Interviewer: A tyrosine on a target loop lies against two helices of our 64-residue minibinder. The target is a phage-associated protein from Hyphomicrobiales, possibly just one domain of it.

Target sequence: MMAHSALTIAKYFLSLPDEESGELVSNLKIQKLLYYAQGYAIGMGGVNSPLFREKIYAWKHGPVVREVYNSYSAYGSGALPVESRPNLPVETREFLDDIYRVFGRYSAWTLRDMTHREPPWLNNYEPNVPDIEIPLVDLHKYFKQYVKKTKS

Starting binder: MDEKEVEEVIEEYAFLAKTGDNVSIFLFALLHVYHPYSGSDDPEDKEIAKVAKELLEEFLKENQ

A model of the two together, with the target as the first chain:
């Protein structure tokens, strides 16, 4: 998969909510979706195959892509707007659809709690220390176990 | 389905997908949210695993 801006990936996720279901995505939720998307991309392709090149930081409420957080800060804790679908390669769209189908089903708070129990955030977060980066090697170490162990 | 059956179904479908030309991240992500939480006594963890099981059941109906 080619790398894209994190904002482009976020807009793709924000194009997926089904109007019929009343599905809503907040700034907190989009950050967790970006985290899992990047984690799985690196788990599959290694540290040289990120989905986006922006850093992920370990914040109090879980992993955050700062550039995307700032782009949507005006919405506070509220629902983000539904976006027009970005033009992405089919492989990338299928990948993001799969990520959204699973992690999009959970609330932002549930996703936050999940990240708080996983080594990438847990091993890097320190209270009262701003902007600690979650390294790509930590994402690879954790997520590779979920993409390699299904063969018997 | 019990815990072993859910895991076996997820792993079987992920294996079949990998021996084709495509890798199904959906099934890998289901294992990610099912396996760590399905054995917990914590009600919140059981709910995480329950949602994963519901997603698997939806997938199976769509692919019958």

Designer: That tyrosine is the target's Y106. Every structure and outcome here is a model's prediction, plausible but unmeasured.

Interviewer: The first round substitutes E11->T + I48->S in the binder. E11, in helix 1, has no stable contact; I48, in helix 3, rests on target Y106 and T110. Better or worse?

Designer: Worse; predicted binding drops. T11 makes no stable contact either, while S48 keeps the backbone hydrogen bond to target Y106 but loses the packing. Serine is probably too small and polar there, though neither substitution is tried alone.

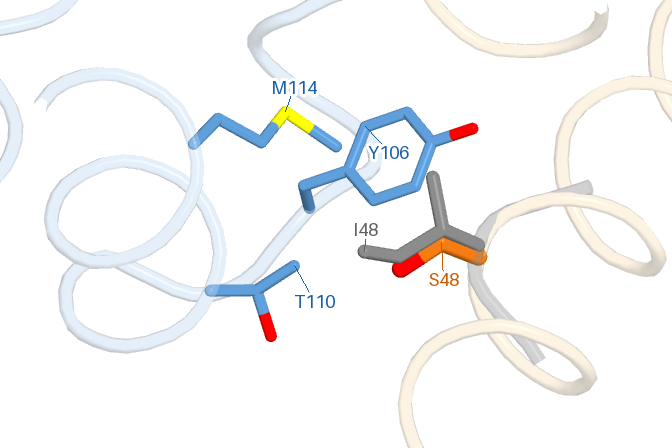
I48->S with target Y106, T110 and M114, the old side chain gray, the new orange and the target's residues blue. Each close-up shows one of several predicted models, with close polar atoms joined by dashes; the text counts only contacts that most of the models share.

Interviewer: H32, in helix 2, sits among target aromatic rings and hydrogen-bonds to target Y40, E118 and Y142. What is the impact of H32->M?

Designer: Predicted binding strength falls sharply. The binder can no longer be placed reliably, plausibly because methionine cannot reproduce the histidine ring's hydrogen bonds.

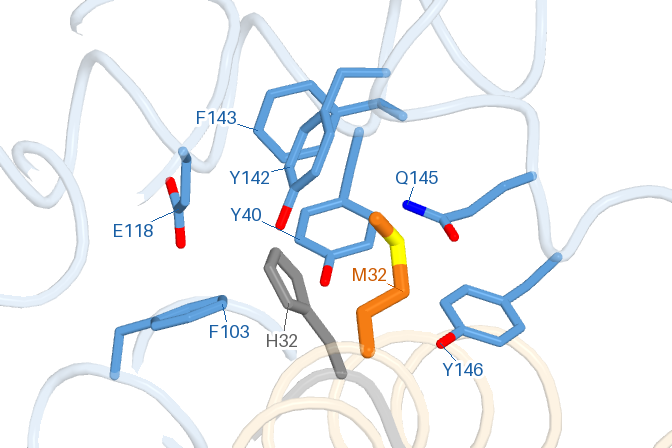
H32->M with target Y40, E118, Y142 and Y146.

Interviewer: F28, in helix 2, leans on target Y146 and V147. Does F28->Q leave binding intact?

Designer: Yes, essentially untouched in the prediction. Glutamine keeps target V147 and hydrogen-bonds to the backbone of target K148, perhaps offsetting the lost ring. The start remains the running best.

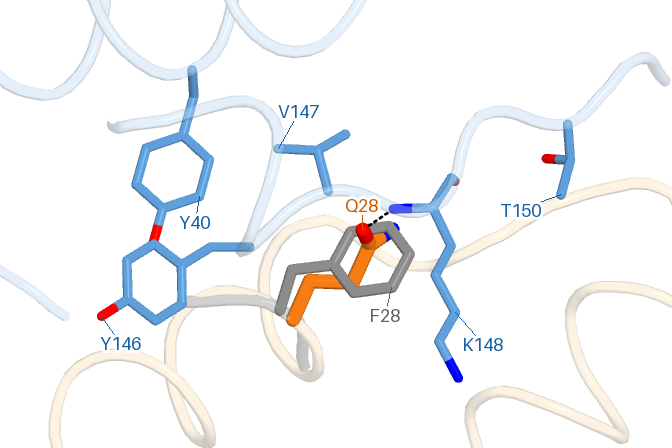
F28->Q with target Y146, V147 and K148.

Interviewer: In helix 3, E44 sits near the like-charged target D113, and V51 against target R105 and Y106. Would E44->R + V51->D help or hurt?

Designer: Hurt badly, as modelled. R44 gains a salt bridge with target D113, but D51 no longer packs against target R105. Partly burying a carboxylate may cost more than the bridge returns, though the two effects aren't separated.

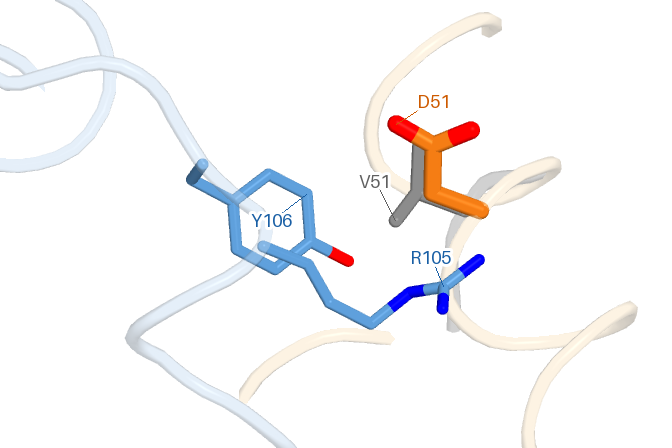
V51->D with target R105 and Y106.

Interviewer: P36, in helix 2, grazes target Y146. True or false: P36->M boosts affinity.

Designer: True, predicted affinity rises, and this becomes the running best. Methionine only brushes target R117, Y142 and Y146, so its contacts hardly explain the gain. Removing proline may let the helix settle differently: binder A29 now meets target Y40, though some other contacts lapse.

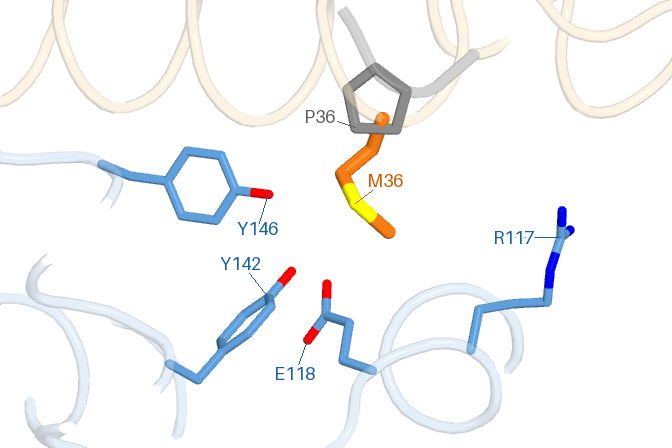
P36->M with target R117, Y142 and Y146.

Interviewer: K18, in a binder loop, lightly touches target K149. Is K18->G better or worse than the running best?

Designer: Neither; predicted binding is similar, so K18 stays. Glycine makes a backbone hydrogen bond to target K151, apparently without net benefit.

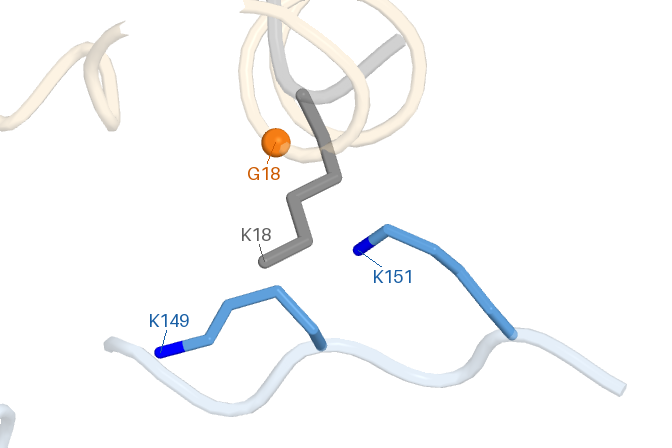
K18->G with target K149 and K151.

Interviewer: Binder F28 now rests on target V147. What does F28->E do?

Designer: Computed binding strength is unaffected, and F28 stays. Like glutamine, glutamate keeps that contact and bonds to the backbone of target K148, suggesting this position tolerates long polar side chains.

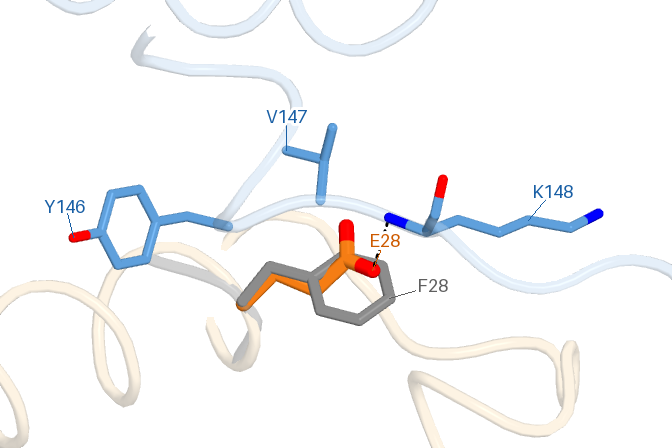
F28->E with target Y146, V147 and K148.

Interviewer: S24, in the loop before helix 2, skims target D98. Does binding survive S24->H?

Designer: Yes, it is predicted to be about the same, so S24 stays. Histidine also just skims that aspartate, and contacts gained elsewhere bring no evident advantage.

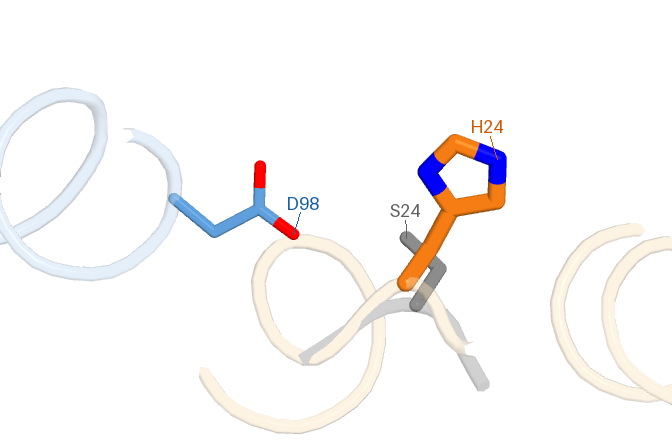
S24->H with target D98.

Interviewer: E58, in helix 3, forms a salt bridge with target R105. Would E58->D help or hurt?

Designer: Neither, really, in the model, and E58 stays. The shorter aspartate loses the bridge, which suggests that pairing contributes little.

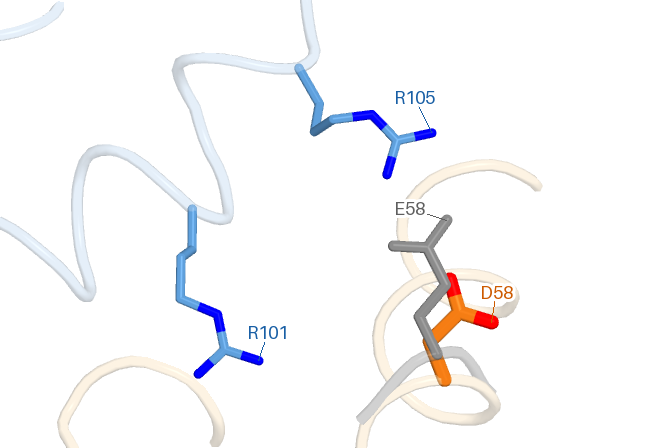
E58->D with target R101 and R105.

Interviewer: F26, in helix 2, lies across target D98, R101 and V102, and E58 still has its bridge. True or false: F26->Q + E58->Y raises affinity.

Designer: False; predicted affinity plunges. Q26 keeps those neighbours and hydrogen-bonds to target R101, but binder E62 loses its bridge to that arginine, and Y58 finds no stable partner. Since E58's bridge seemed dispensable, I suspect the missing phenyl ring, without proof.

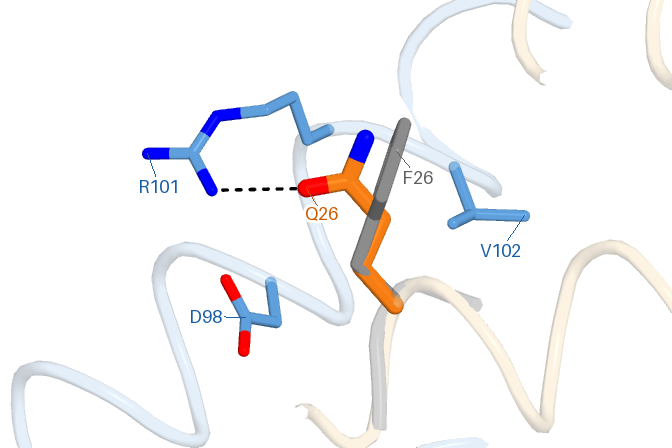
F26->Q with target D98, R101 and V102.

Interviewer: I25, in helix 2, nestles among target Y40, M44, F95, D98 and I99; F59, in helix 3, grazes target R101. Is I25->F + F59->W better or worse?

Designer: Better; predicted binding improves, and both join M36 in the running best. F25 packs against target Y40, M44, F95 and V147, with a backbone hydrogen bond to target D98. W59 still only grazes the arginine. The larger ring at 25 may fill that hydrophobic pocket better, but the credit belongs to the pair.

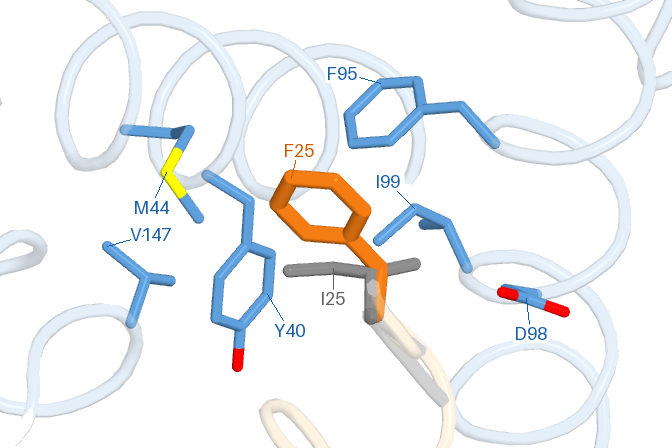
I25->F with target Y40, M44, F95, D98 and V147.

Interviewer: Binder F26 covers its same patch and again has a backbone hydrogen bond to target D98; E44 remains near target D113. What is the impact of F26->Y + E44->K?

Designer: Modelled binding strength decreases greatly. Y26 keeps the packing but loses the backbone bond, while K44 bridges to target D113. Again that bridge accompanies a loss, though either substitution could be responsible.

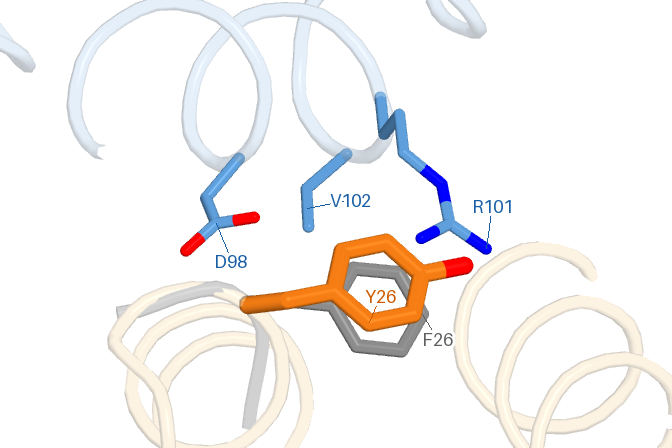
F26->Y with target D98, R101 and V102.

Interviewer: In helix 2, A29 faces target Y40, V102 and F103, and Y37 lies on target M114 and R117. Does A29->I + Y37->H leave binding intact?

Designer: No, it severely impairs predicted binding. I29 also reaches target D98 and I99, but binder F25 and F26 lose their backbone bonds to that aspartate, and H37 loses target R117. Isoleucine may wedge the helix away, or the smaller ring at 37 may cover too little.

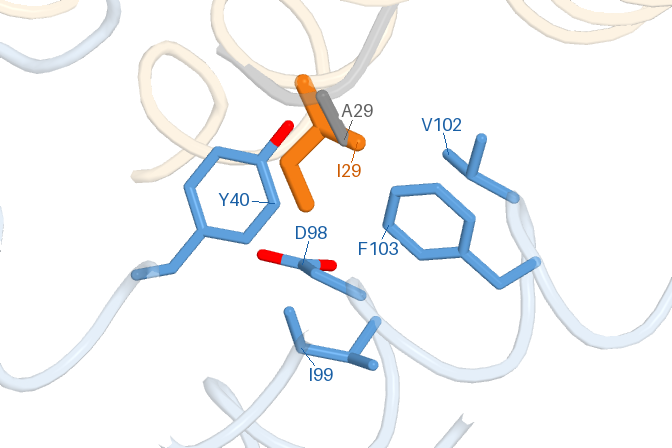
A29->I with target Y40, D98, I99, V102 and F103.

Interviewer: Back to binder F26, on target D98, R101 and V102. Would F26->Y alone help or hurt?

Designer: Hurt, heavily, by prediction, so it could account for the earlier loss with K44. The packing persists, but the backbone bond to target D98 goes again. The site seems to have no good place for the added hydroxyl.

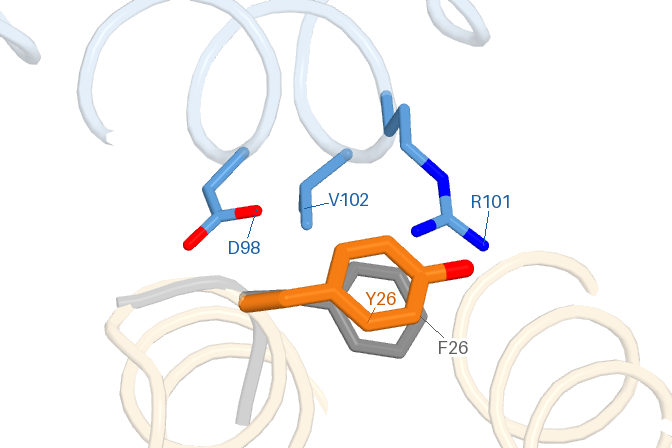
F26->Y with target D98, R101 and V102.

Interviewer: A52, in helix 3, has a backbone hydrogen bond to target Y106. True or false: A52->L boosts affinity.

Designer: False; expected affinity falls steeply. The bond disappears, and leucine scarcely meets the tyrosine. That close approach probably needs a small side chain.

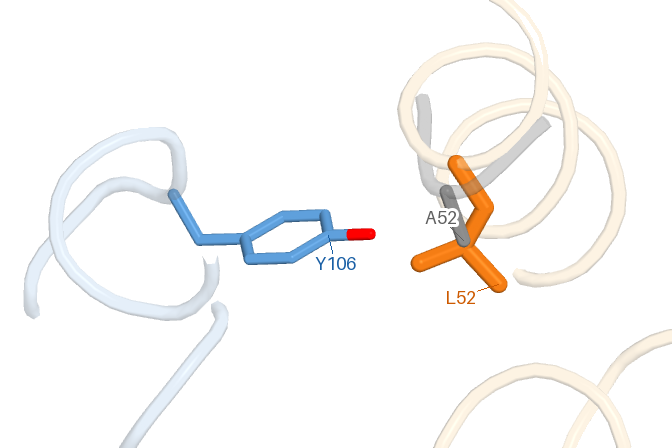
A52->L with target Y106.

Interviewer: Binder Y37 covers target M114 and R117, and D45, in helix 3, forms a salt bridge with that arginine. Is Y37->N + D45->S better or worse?

Designer: Far worse, as computed. N37 hydrogen-bonds to target R117, but the ring's packing and the bridge are gone, as is binder I48's backbone bond to target Y106. Small neutral residues probably cannot hold the arginine as a ring and an acid together do.

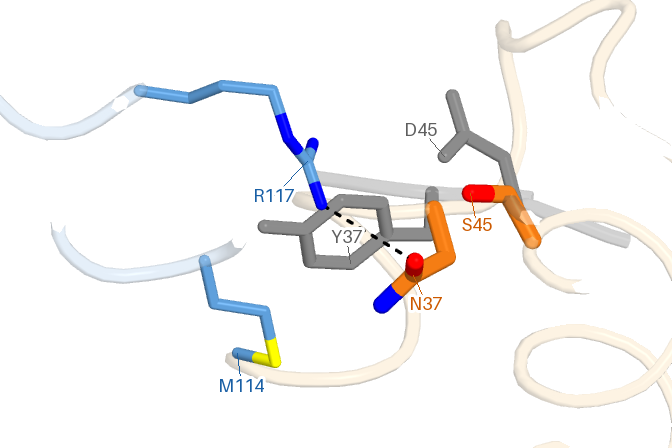
Y37->N + D45->S with target M114 and R117.

Interviewer: F15, in helix 1, rests on target V147, K148 and K149; A29 still faces target Y40, V102 and F103. What does F15->Y + A29->F do?

Designer: Predicted binding strength drops a long way. Y15 shifts to target T150. F29 touches more of the target, but binder F25 loses target Y40, and binder F28 loses target M44 and Y146. Crowding would fit both larger residues tried at 29, though neither comes alone.

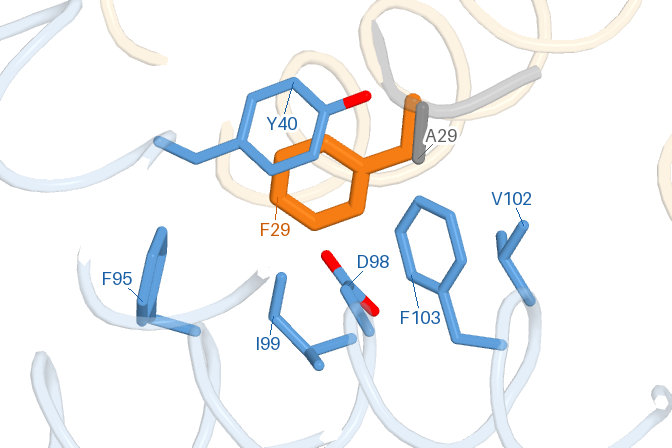
A29->F with target Y40, F95, D98, I99, V102 and F103.

Interviewer: Which design comes out best overall?

Designer: The one carrying I25->F + P36->M + F59->W, predicted to bind better than the start, with a confidently modelled interface.

Final binder: MDEKEVEEVIEEYAFLAKTGDNVSFFLFALLHVYHMYSGSDDPEDKEIAKVAKELLEEWLKENQ

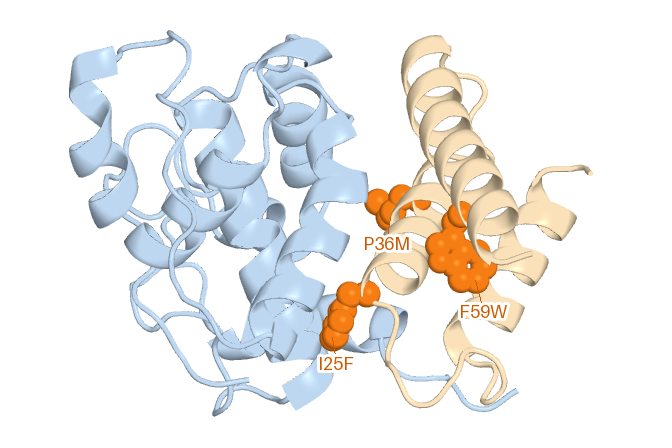
The final complex, target pale blue and binder pale orange, with side chains that differ from the start as orange spheres.

Interviewer: So what does this target want from a binder?

Designer: The predictions favor a closely seated, largely hydrophobic helix 2. That means phenylalanine rather than tyrosine at 26, histidine at 32 to bond with target Y40, E118 and Y142, and methionine over proline at 36. Phenylalanine at 25, by target M44 and F95, is favored in company with W59.

Around target Y106, they favor a small residue at binder position 52. Paired substitutions suggest, less firmly, keeping binder 48 and 51 hydrophobic, 29 small, and Y37 and D45 against target R117. Binder positions 18, 24, 28 and 58 each tolerate some change. Avoid adding bulk where the helices sit close, or giving up hydrophobic packing for a new hydrogen bond or salt bridge.